The target is an ABM domain-containing protein from bacteria, and the sequence here may be just one domain of it. The binding site is mostly helical, with neighbouring strands and a little loop, and it mixes hydrophobic side chains with polar and charged ones.

Target sequence: MSITVNLYYSGINGNARKFAEEMENSGTAAAIRNEDGNEKYEYFFPMNDPETVLLIDSWRDQNAIDAHHASPMMTTIAHLRNKYDLHMKVERYVSDTVEVPSSDVKFIRE

The binder is an antibody Fv, which starts as: VH: QVQLQESGPGLVKPSQTLSLTCSFSGFSVSPWGAAYGWIRQPSGKGLEWLAHIYSSDAANYNPSLKSRLTISKDTSKNQVSLKITSVTAADTAVYFCARLDNFDLNFDSWGQGTLVTVSS VL: DIQMTQSTSSLSASVGDRVTITCRASQSIIVGLNWYQQKPGKAVKLLIYWASKLESGVPSRFSGSGSGTDYTLTISSLQQEDFATYFCQQPYDKPYTFGQGTKLEIK

Co-folded model of the target and the binder:
């Protein structure tokens, strides 16, 4: 079952966005997306909160998360989080296999 | 709140295998899963990290001891175990179980420790 | 391996004193350093992580500072329950290593 973790990074003086930009510009985010079992690693900006960045972080299973956490990559990520003095709220979800309701199918493009 | 308790043999003879068990309760729902490890303290000395294991089979070991260490888990019993082979008097220590917060990179919950003495 | 050095192994102080405990790493620790409190027969307690962030439930009289190789733990007004041994620990590179400890004793 796929696992998705939503990380809401918040800071001051635009630091959350600077952190996300450095994760992308350094190639760190791209390297994480290439790790075995990563299914998503994308940053999003709330429309009405300029000091918060959402990371949607999805993995195939717990084995993939644990391999990521056992790697030197975690030290790189931890350094950047500390550099920008961020606070985080974290939410964990597990994929549901429920099919798309038939009433919604007409809104979905292939 | 996670609570951890070590269980060990108390006394082990040289050259034997030391087996330790950590039982945990109040299972922590970490977004990243649980990770648990072992840290020891010889009498009057500092703390030494030994190993930790994740919810999967992934584990990290102190390289200086890796050839003698095996960490394992039993999720049905909420237990993590450590084996140390070929023990000597240098393995006499208090052994602590601790939870690793992989997100903040610290050991945020510890057991009270169990003394293991290696003696004839 | 990164060596962690606490230059003072024992420190005497009185209740109400401001106490500073130091820790030096053999190389720069860019992720910040952790501080722990140990009392005999008790579980070790995390106080500070990332050099300066206070763990939940830890009294505000505890604070941490430092960067690179040099770090300090400060107790602003020492309480009876603060007499313990304090360890620093680097989380930057494996093997994770601890300082040898600073024992804080009543004067």
């Amino acid at each position: 079952m796929s696992i998705t973790v939503n990380l809401y990074y918040s800071g001051i003086n635009g630091n959350a966005r600077k952190f996300a930009e450095e994760m992308e510009n350094s190639g760190t985010a791209a390297a994480i997306r290439n790790e075995d079992g990563n299914e998503k690693y994308e940053y999003f900006f709330p429309m009405n909160d300029p000091e918060t960045v959402l990371l949607i972080d999805s993995w195939r299973d717990q084995n993939a998360i644990d391999a990521h956490h056992a790697s030197p990559m975690m030290t790189t990520i931890a350094h950047l989080r500390n550099k920008y003095d961020l606070h985080m709220k974290v939410e964990r979800y597990v994929s549901d296999t429920v099919e798309v309701p038939s009433s919604d199918v007409k809104f979905i493009r292939e | 709140q996670v609570q951890l308790q070590e269980s060990g043999p108390g006394l082990v003879k040289p050259s034997q295998t030391l087996s330790l068990t950590c039982s945990f309760s109040g299972f922590s729902v970490s977004p990243w899963g649980a990770a648990y490890g072992w840290i020891r303290q010889p009498s009057g000395k500092g703390l030494e990290w030994l190993a930790h294991i994740y919810s999967s089979d992934a584990a990290n070991y102190n390289p200086s001891l890796k050839s003698r260490l095996t960490i394992s888990k039993d999720t049905s019993k909420n237990q993590v175990s450590l084996k140390i082979t070929s023990v000597t008097a240098a393995d006499t220590a208090v052994y602590f179980c601790a939870r690793l917060d992989n997100f903040d990179l610290n050991f945020d919950s510890w057991g009270q420790g169990t003394l293991v003495t290696v003696s004839s | 391996d990164i060596q962690m050095t606490q230059s003072t192994s024992s420190l005497s102080a009185s209740v109400g004193d401001r106490v500073t405990i130091t820790c030096r790493a053999s190389q720069s620790i860019i992720v910040g350093l952790n501080w722990y409190q140990q009392k005999p027969g008790k579980a070790v307690k995390l106080l500070i992580y990332w050099a300066s962030k206070l763990e939940s439930g830890v009294p505000s009289r505890f604070s941490g500072s430092g960067s690179g190789t040099d770090y300090t733990l400060t107790i602003s007004s020492l309480q009876q329950e603060d007499f313990a041994t304090y360890f620093c620990q680097q989380p930057y590179d494996k093997p994770y290593t601890f300082g040898q400890g600073t024992k804080l004793e009543i004067k």

Numbering is sequential along each chain. Binder residues are marked VH or VL, and residues without a chain label belong to the target. All structures and effects of sequence changes are computed rather than measured.

At the start, CDR-H1 reaches the strands around V5 and V90, CDR-H2 lies along the helix bearing D66, and CDR-H3 sits among H69, R81 and M88. The VL loops meet T75, A78 and H79. Each design makes one swap in the baseline, meaning the best sequence so far.

In this binder, VL K53N in CDR-L2 is not predicted to alter binding appreciably. The lysine only grazes D85, L86 and H87, while the shorter asparagine hydrogen bonds to N82. Elsewhere, VH D104 gains a salt bridge with R81, and VL V31 loses its packing against H79. These gains and losses may offset each other, and the baseline stays as it is.

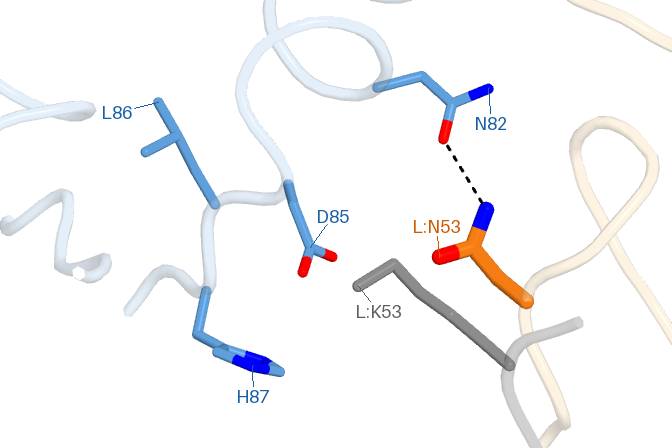
VL K53N beside target N82, D85, L86 and H87, with the old side chain in gray, the new one in orange and the target's residues in blue. These views use one predicted model apiece and draw its polar contacts as dashes; the text counts only contacts that most of the models share.

VH L105F in CDR-H3 is expected to render the binder far less potent at binding the target than the baseline. The leucine makes only glancing contact with M74 and A78, and with phenylalanine the complex cannot be modelled reliably. Light contact need not mean spare room: a larger, rigid ring may crowd the helix or the binder's own loops. Leucine stays.

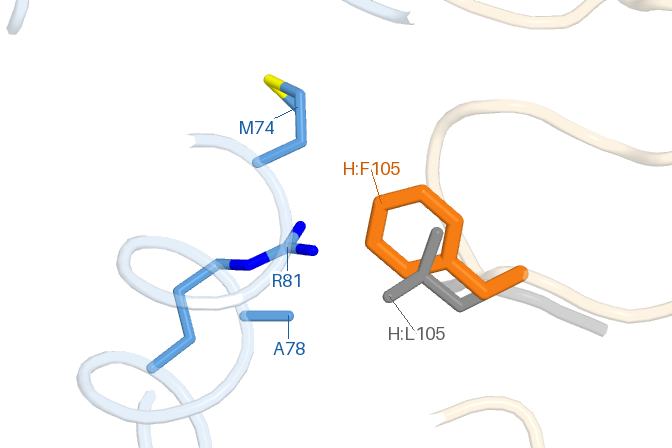
VH L105F with target M74, A78 and R81.

Predicted affinity following VH W32F in CDR-H1 turns out essentially unchanged. Both rings rest against V5, L7, I65 and H69, and the backbone hydrogen bond to Q62 survives. This largely hydrophobic patch seems content with either aromatic side chain. With nothing gained, the baseline keeps tryptophan.

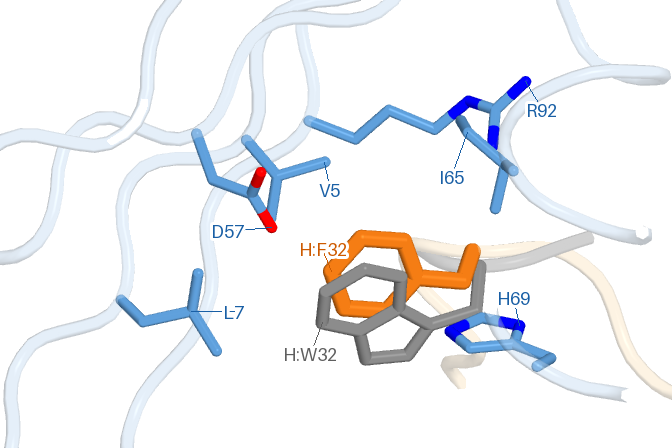
VH W32F with target V5, L7, I65, H69 and R92.

In this binder, VH Y54I in CDR-H2 sharply reduces predicted binding. The tyrosine lies across D66, H69 and A70, about a turn of helix, whereas the isoleucine design has no dependable placement on the target. A short, branched side chain probably cannot cover that surface as a flat ring does, and the swap is dropped.

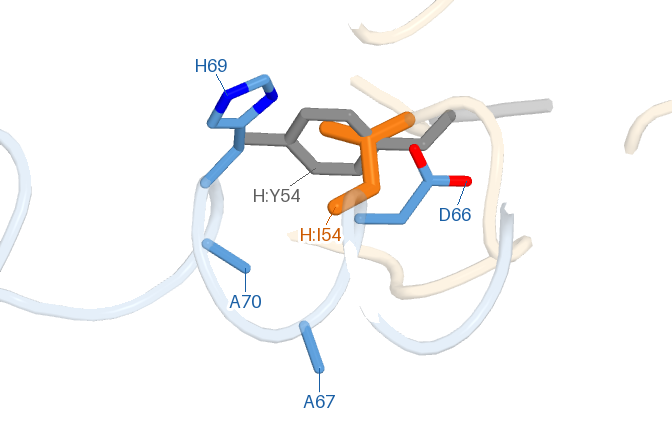
VH Y54I, laid onto the earlier design's pose, with target D66, A67, H69 and A70.

VH Y54R is predicted to leave the binder far less potent at binding than the baseline. Arginine might seem a natural partner for the acidic D66, but no clear bound arrangement emerges. A complementary charge on a flexible chain apparently cannot replace the ring's packing along the helix, so tyrosine remains.

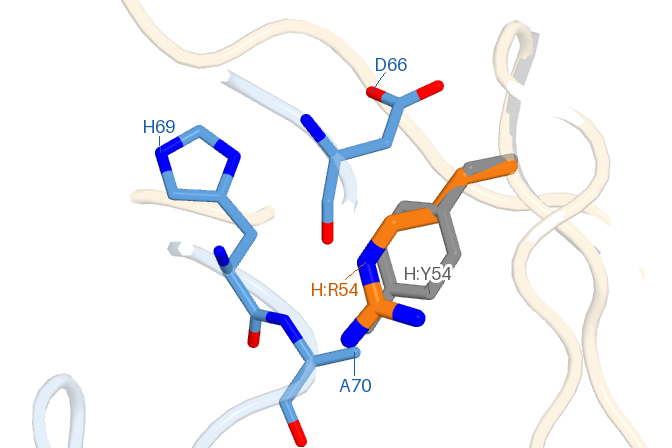
VH Y54R, laid onto the earlier design's pose, with target D66, H69 and A70.

Computed affinity following VL I30Y in CDR-L1 turns out lower. The isoleucine sits against H79. Tyrosine could in principle stack with a histidine, but this complex is too uncertain to show any such contact. The compact aliphatic side chain may simply fit better, and it is retained.

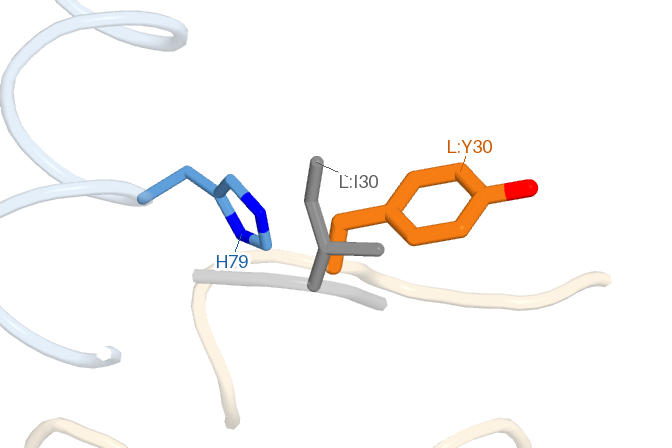
VL I30Y with target H79.

In this binder, VH D104W in CDR-H3 is predicted to reduce binding greatly. The aspartate only brushes M88, yet the tryptophan design cannot be placed with confidence. The swap adds bulk and removes a charge that, in the VL K53N design, pairs with R81. Either change could be responsible, and the baseline keeps aspartate.

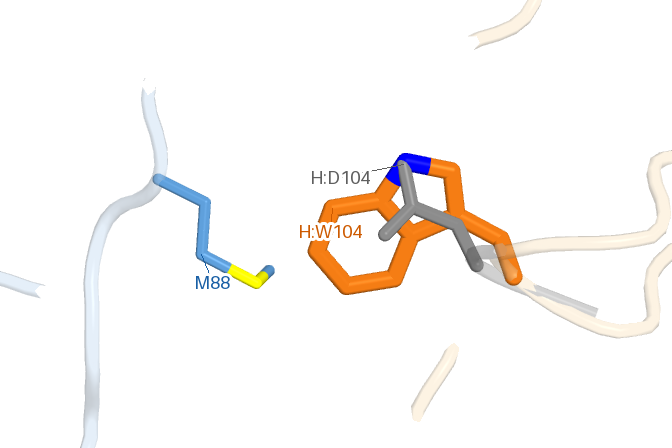
VH D104W with target M88.

VH S55A in CDR-H2 is expected to make the binder more potent at binding the target than the baseline. Alanine preserves the serine's backbone hydrogen bond to D66 and adds packing against Q62. Further off, VH F103 picks up M74 and VH D104 forms a salt bridge with R81. The hydroxyl appears dispensable, and a plain methyl group may sit more comfortably against the helix. This design becomes the baseline.

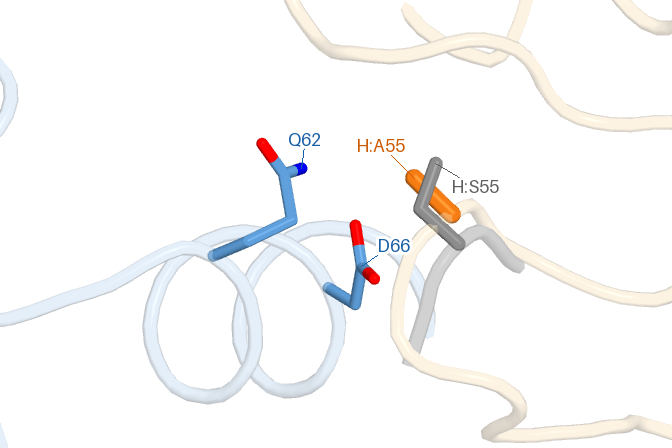
VH S55A with target Q62 and D66.

Modelled affinity following VH Y54N turns out much lower. The tyrosine's packing on D66, H69 and A70 gives way to a complex with no trustworthy geometry. Asparagine can hydrogen bond, as the tyrosine hydroxyl can, but it offers little surface, which again suggests that the ring matters. The swap is not kept.

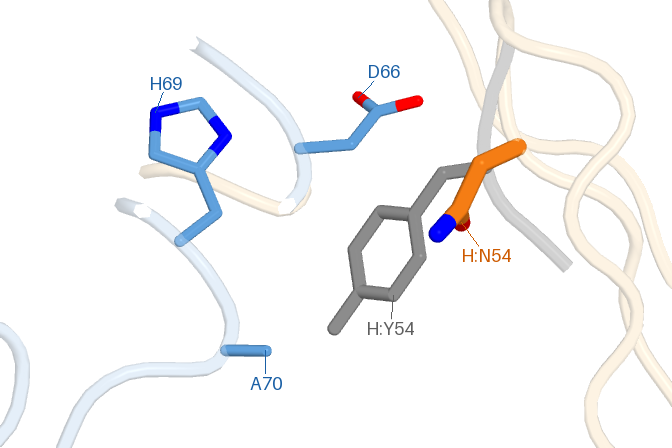
VH Y54N with target D66, H69 and A70.

In this binder, VH F103V in CDR-H3 probably reduces predicted binding. Phenylalanine packs against L7, M74, R81 and M88. Valine holds on to M88 and the backbone hydrogen bond to R81 but gives up the remaining packing, and VL V31 also loses A78. The smaller side chain seems to leave this mostly hydrophobic space underfilled, so the baseline is unchanged.

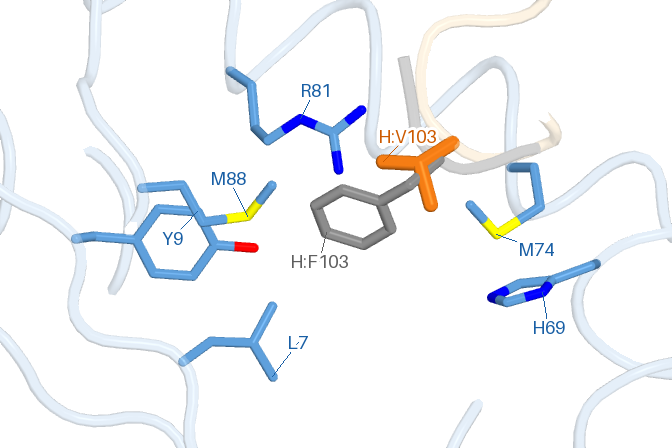
VH F103V with target L7, M74, R81 and M88.

VL P91R in CDR-L3 is predicted to render the binder far less potent at binding than the baseline. Proline hardly reaches T75, and the arginine design yields no reliable complex, so direct contacts do not explain the loss. Proline may help shape the loop, or a long, charged side chain may not fit here. Proline stays.

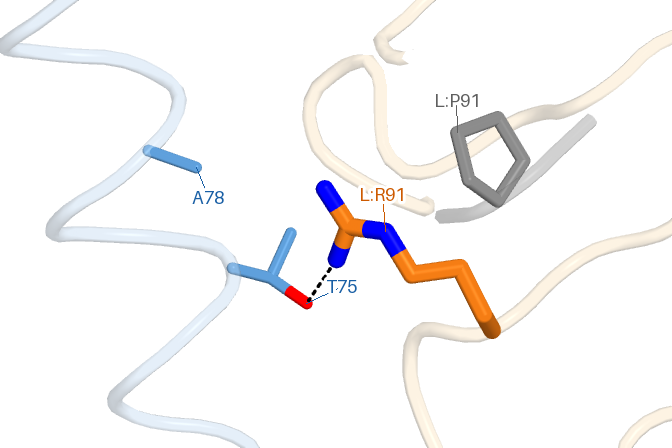
VL P91R with target T75 and A78.

Predicted affinity following VH D104Q turns out far lower. In the current baseline the aspartate forms a salt bridge with R81, and with neutral glutamine the binder finds no well-defined position. Since this modest polar replacement fares badly, as bulky tryptophan does, the missing negative charge is a plausible common cause. Aspartate is retained.

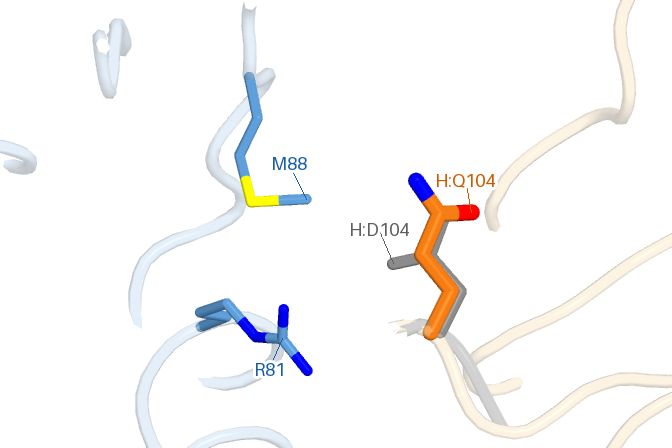
VH D104Q with target R81 and M88.

In this binder, VH A55R strongly reduces modelled binding. Alanine nestles against Q62 and makes a backbone hydrogen bond to D66, while the arginine design is too uncertain for contacts to be assigned. Serine and alanine are both small, so arginine probably demands more room than this close approach allows. Alanine stays.

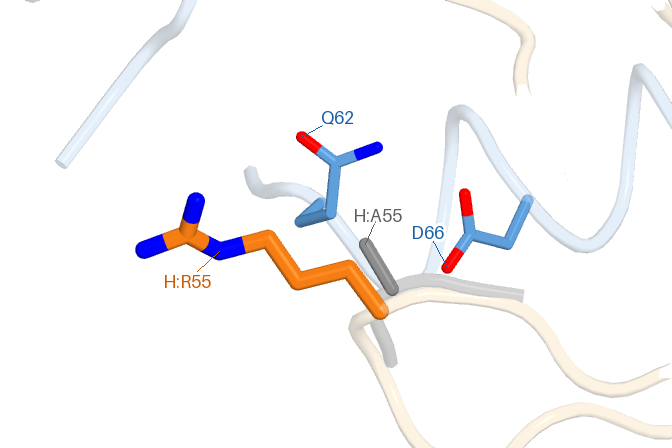
VH A55R with target Q62 and D66.

VH S56G in CDR-H2 is expected to render the binder more potent at binding than the baseline. Serine packs against Q62, N63 and D66 and hydrogen bonds to N63 and D66, whereas glycine keeps only the backbone hydrogen bond to D66. Its neighbours gain, however: VH D57 makes a backbone hydrogen bond to N63, and VH A58 settles against D66. In CDR-H1, VH W32 trades L7 for R92, and VH P31 loses its packing on V90 and its backbone hydrogen bond to R92. Glycine's small size and conformational freedom may let the whole loop seat better on the helix. The swap joins VH S55A in the baseline.

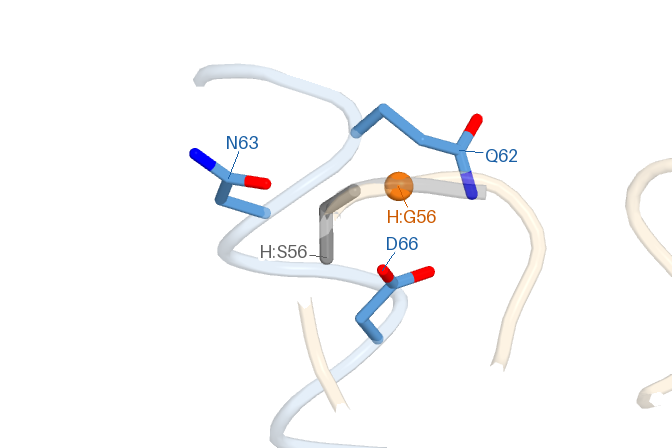
VH S56G with target Q62, N63 and D66.

Computed affinity following VH Y54V turns out much lower. Where tyrosine spans D66, H69 and A70, valine gives no credible bound structure. Like isoleucine, it is hydrophobic but branched close to the backbone, and it probably lacks the necessary reach even with the adjacent positions changed. Tyrosine is kept.

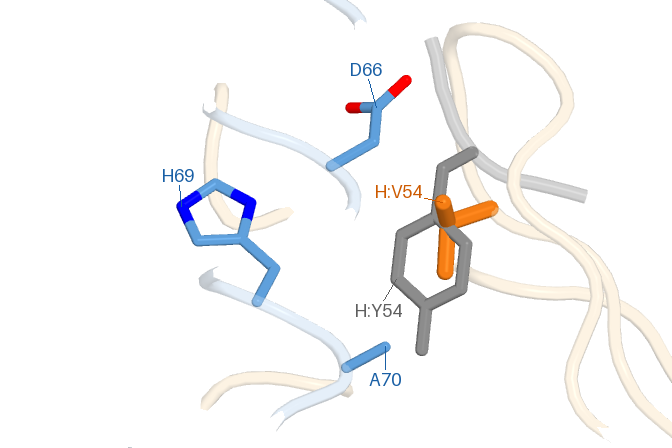
VH Y54V with target D66, H69 and A70.

In this binder, VH F103Y greatly boosts predicted binding. Tyrosine makes the same contacts as the baseline's phenylalanine, packing against M74 and M88 with a backbone hydrogen bond to R81, and nearby VH L105 gains packing against T75. The added hydroxyl has no identified hydrogen bond partner on the target, so the contacts do not fully explain so large a gain. CDR-H3 may settle more favorably as a whole. This design becomes the baseline.

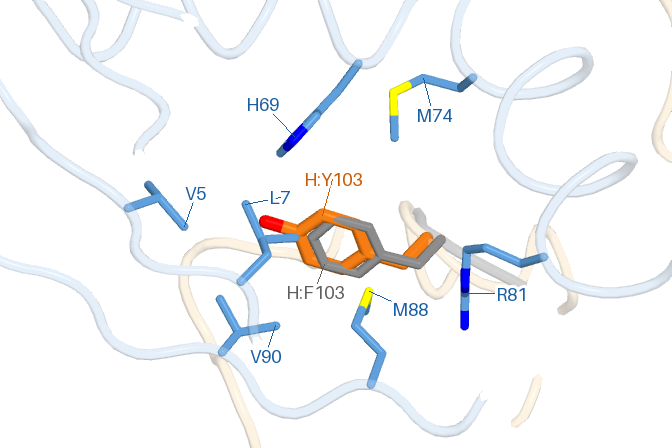
VH F103Y with target L7, H69, M74, R81 and M88.

VH Y103Q is predicted to make the binder far less potent at binding than the baseline. The tyrosine ring lies against M74 and M88, and without it the binder's placement becomes uncertain. Methionines pack well against aromatic rings, and a flexible polar side chain is probably a poor substitute. Together with the valine design, this points to a preference for an aromatic residue, and tyrosine stays.

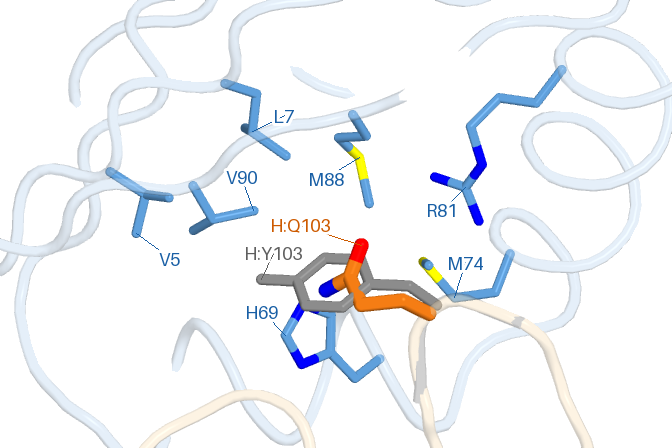
VH Y103Q with target L7, H69, M74, R81 and M88.

Predicted affinity following VL K53N, now made in the current baseline, turns out about the same. Here the lysine forms a salt bridge with D85, which asparagine exchanges for a hydrogen bond to N82. One polar contact seems to stand in for the other, and the baseline keeps lysine.

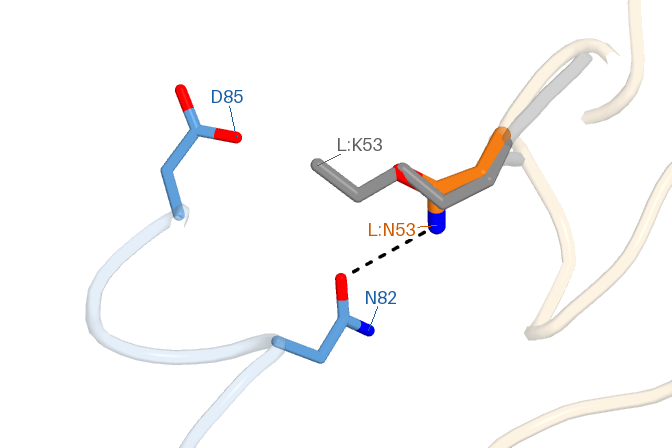
VL K53N with target N82 and D85.

The best design of the series carries VH S55A, VH S56G and VH F103Y. Its interface is modelled with confidence, and it is predicted to bind far better than the start.

Its sequence is: VH: QVQLQESGPGLVKPSQTLSLTCSFSGFSVSPWGAAYGWIRQPSGKGLEWLAHIYAGDAANYNPSLKSRLTISKDTSKNQVSLKITSVTAADTAVYFCARLDNYDLNFDSWGQGTLVTVSS VL: DIQMTQSTSSLSASVGDRVTITCRASQSIIVGLNWYQQKPGKAVKLLIYWASKLESGVPSRFSGSGSGTDYTLTISSLQQEDFATYFCQQPYDKPYTFGQGTKLEIK

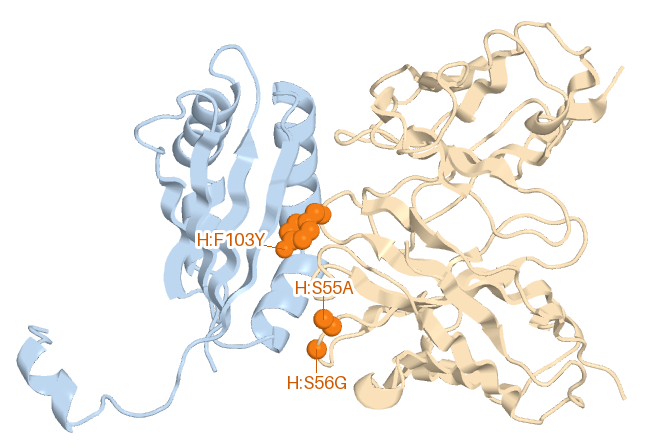
The whole final complex, with the target in pale blue, the binder in pale orange and the side chains that differ from the start as orange spheres.

Against this target, the predictions favor an interface carried by CDR-H2 and CDR-H3. In CDR-H2, they favor tyrosine at VH 54 to cover D66, H69 and A70, followed by very small residues, alanine at VH 55 and glycine at VH 56, in a loop that makes backbone hydrogen bonds with N63 and D66. In CDR-H3, they favor an aromatic ring at VH 103 against M74 and M88, with tyrosine well ahead of phenylalanine, then aspartate at VH 104 to pair with R81 and leucine at VH 105 against M74 and T75.

Around this core, VH N102 hydrogen bonds to H69, VL W50 lies against A78, R81 and N82, and VL Y92 rests on T75, though no swap tests their contributions. There is some latitude at VH 32, where tryptophan and phenylalanine fare alike, and at VL 53, which accepts lysine or asparagine.

The predictions disfavor losing the ring at VH 54 or VH 103, removing the charge at VH 104, and placing bulkier residues at VH 55, VH 105, VL 30 or VL 91. They also caution against treating a lightly contacting position as free space, since enlarging such a side chain can sharply lower predicted binding.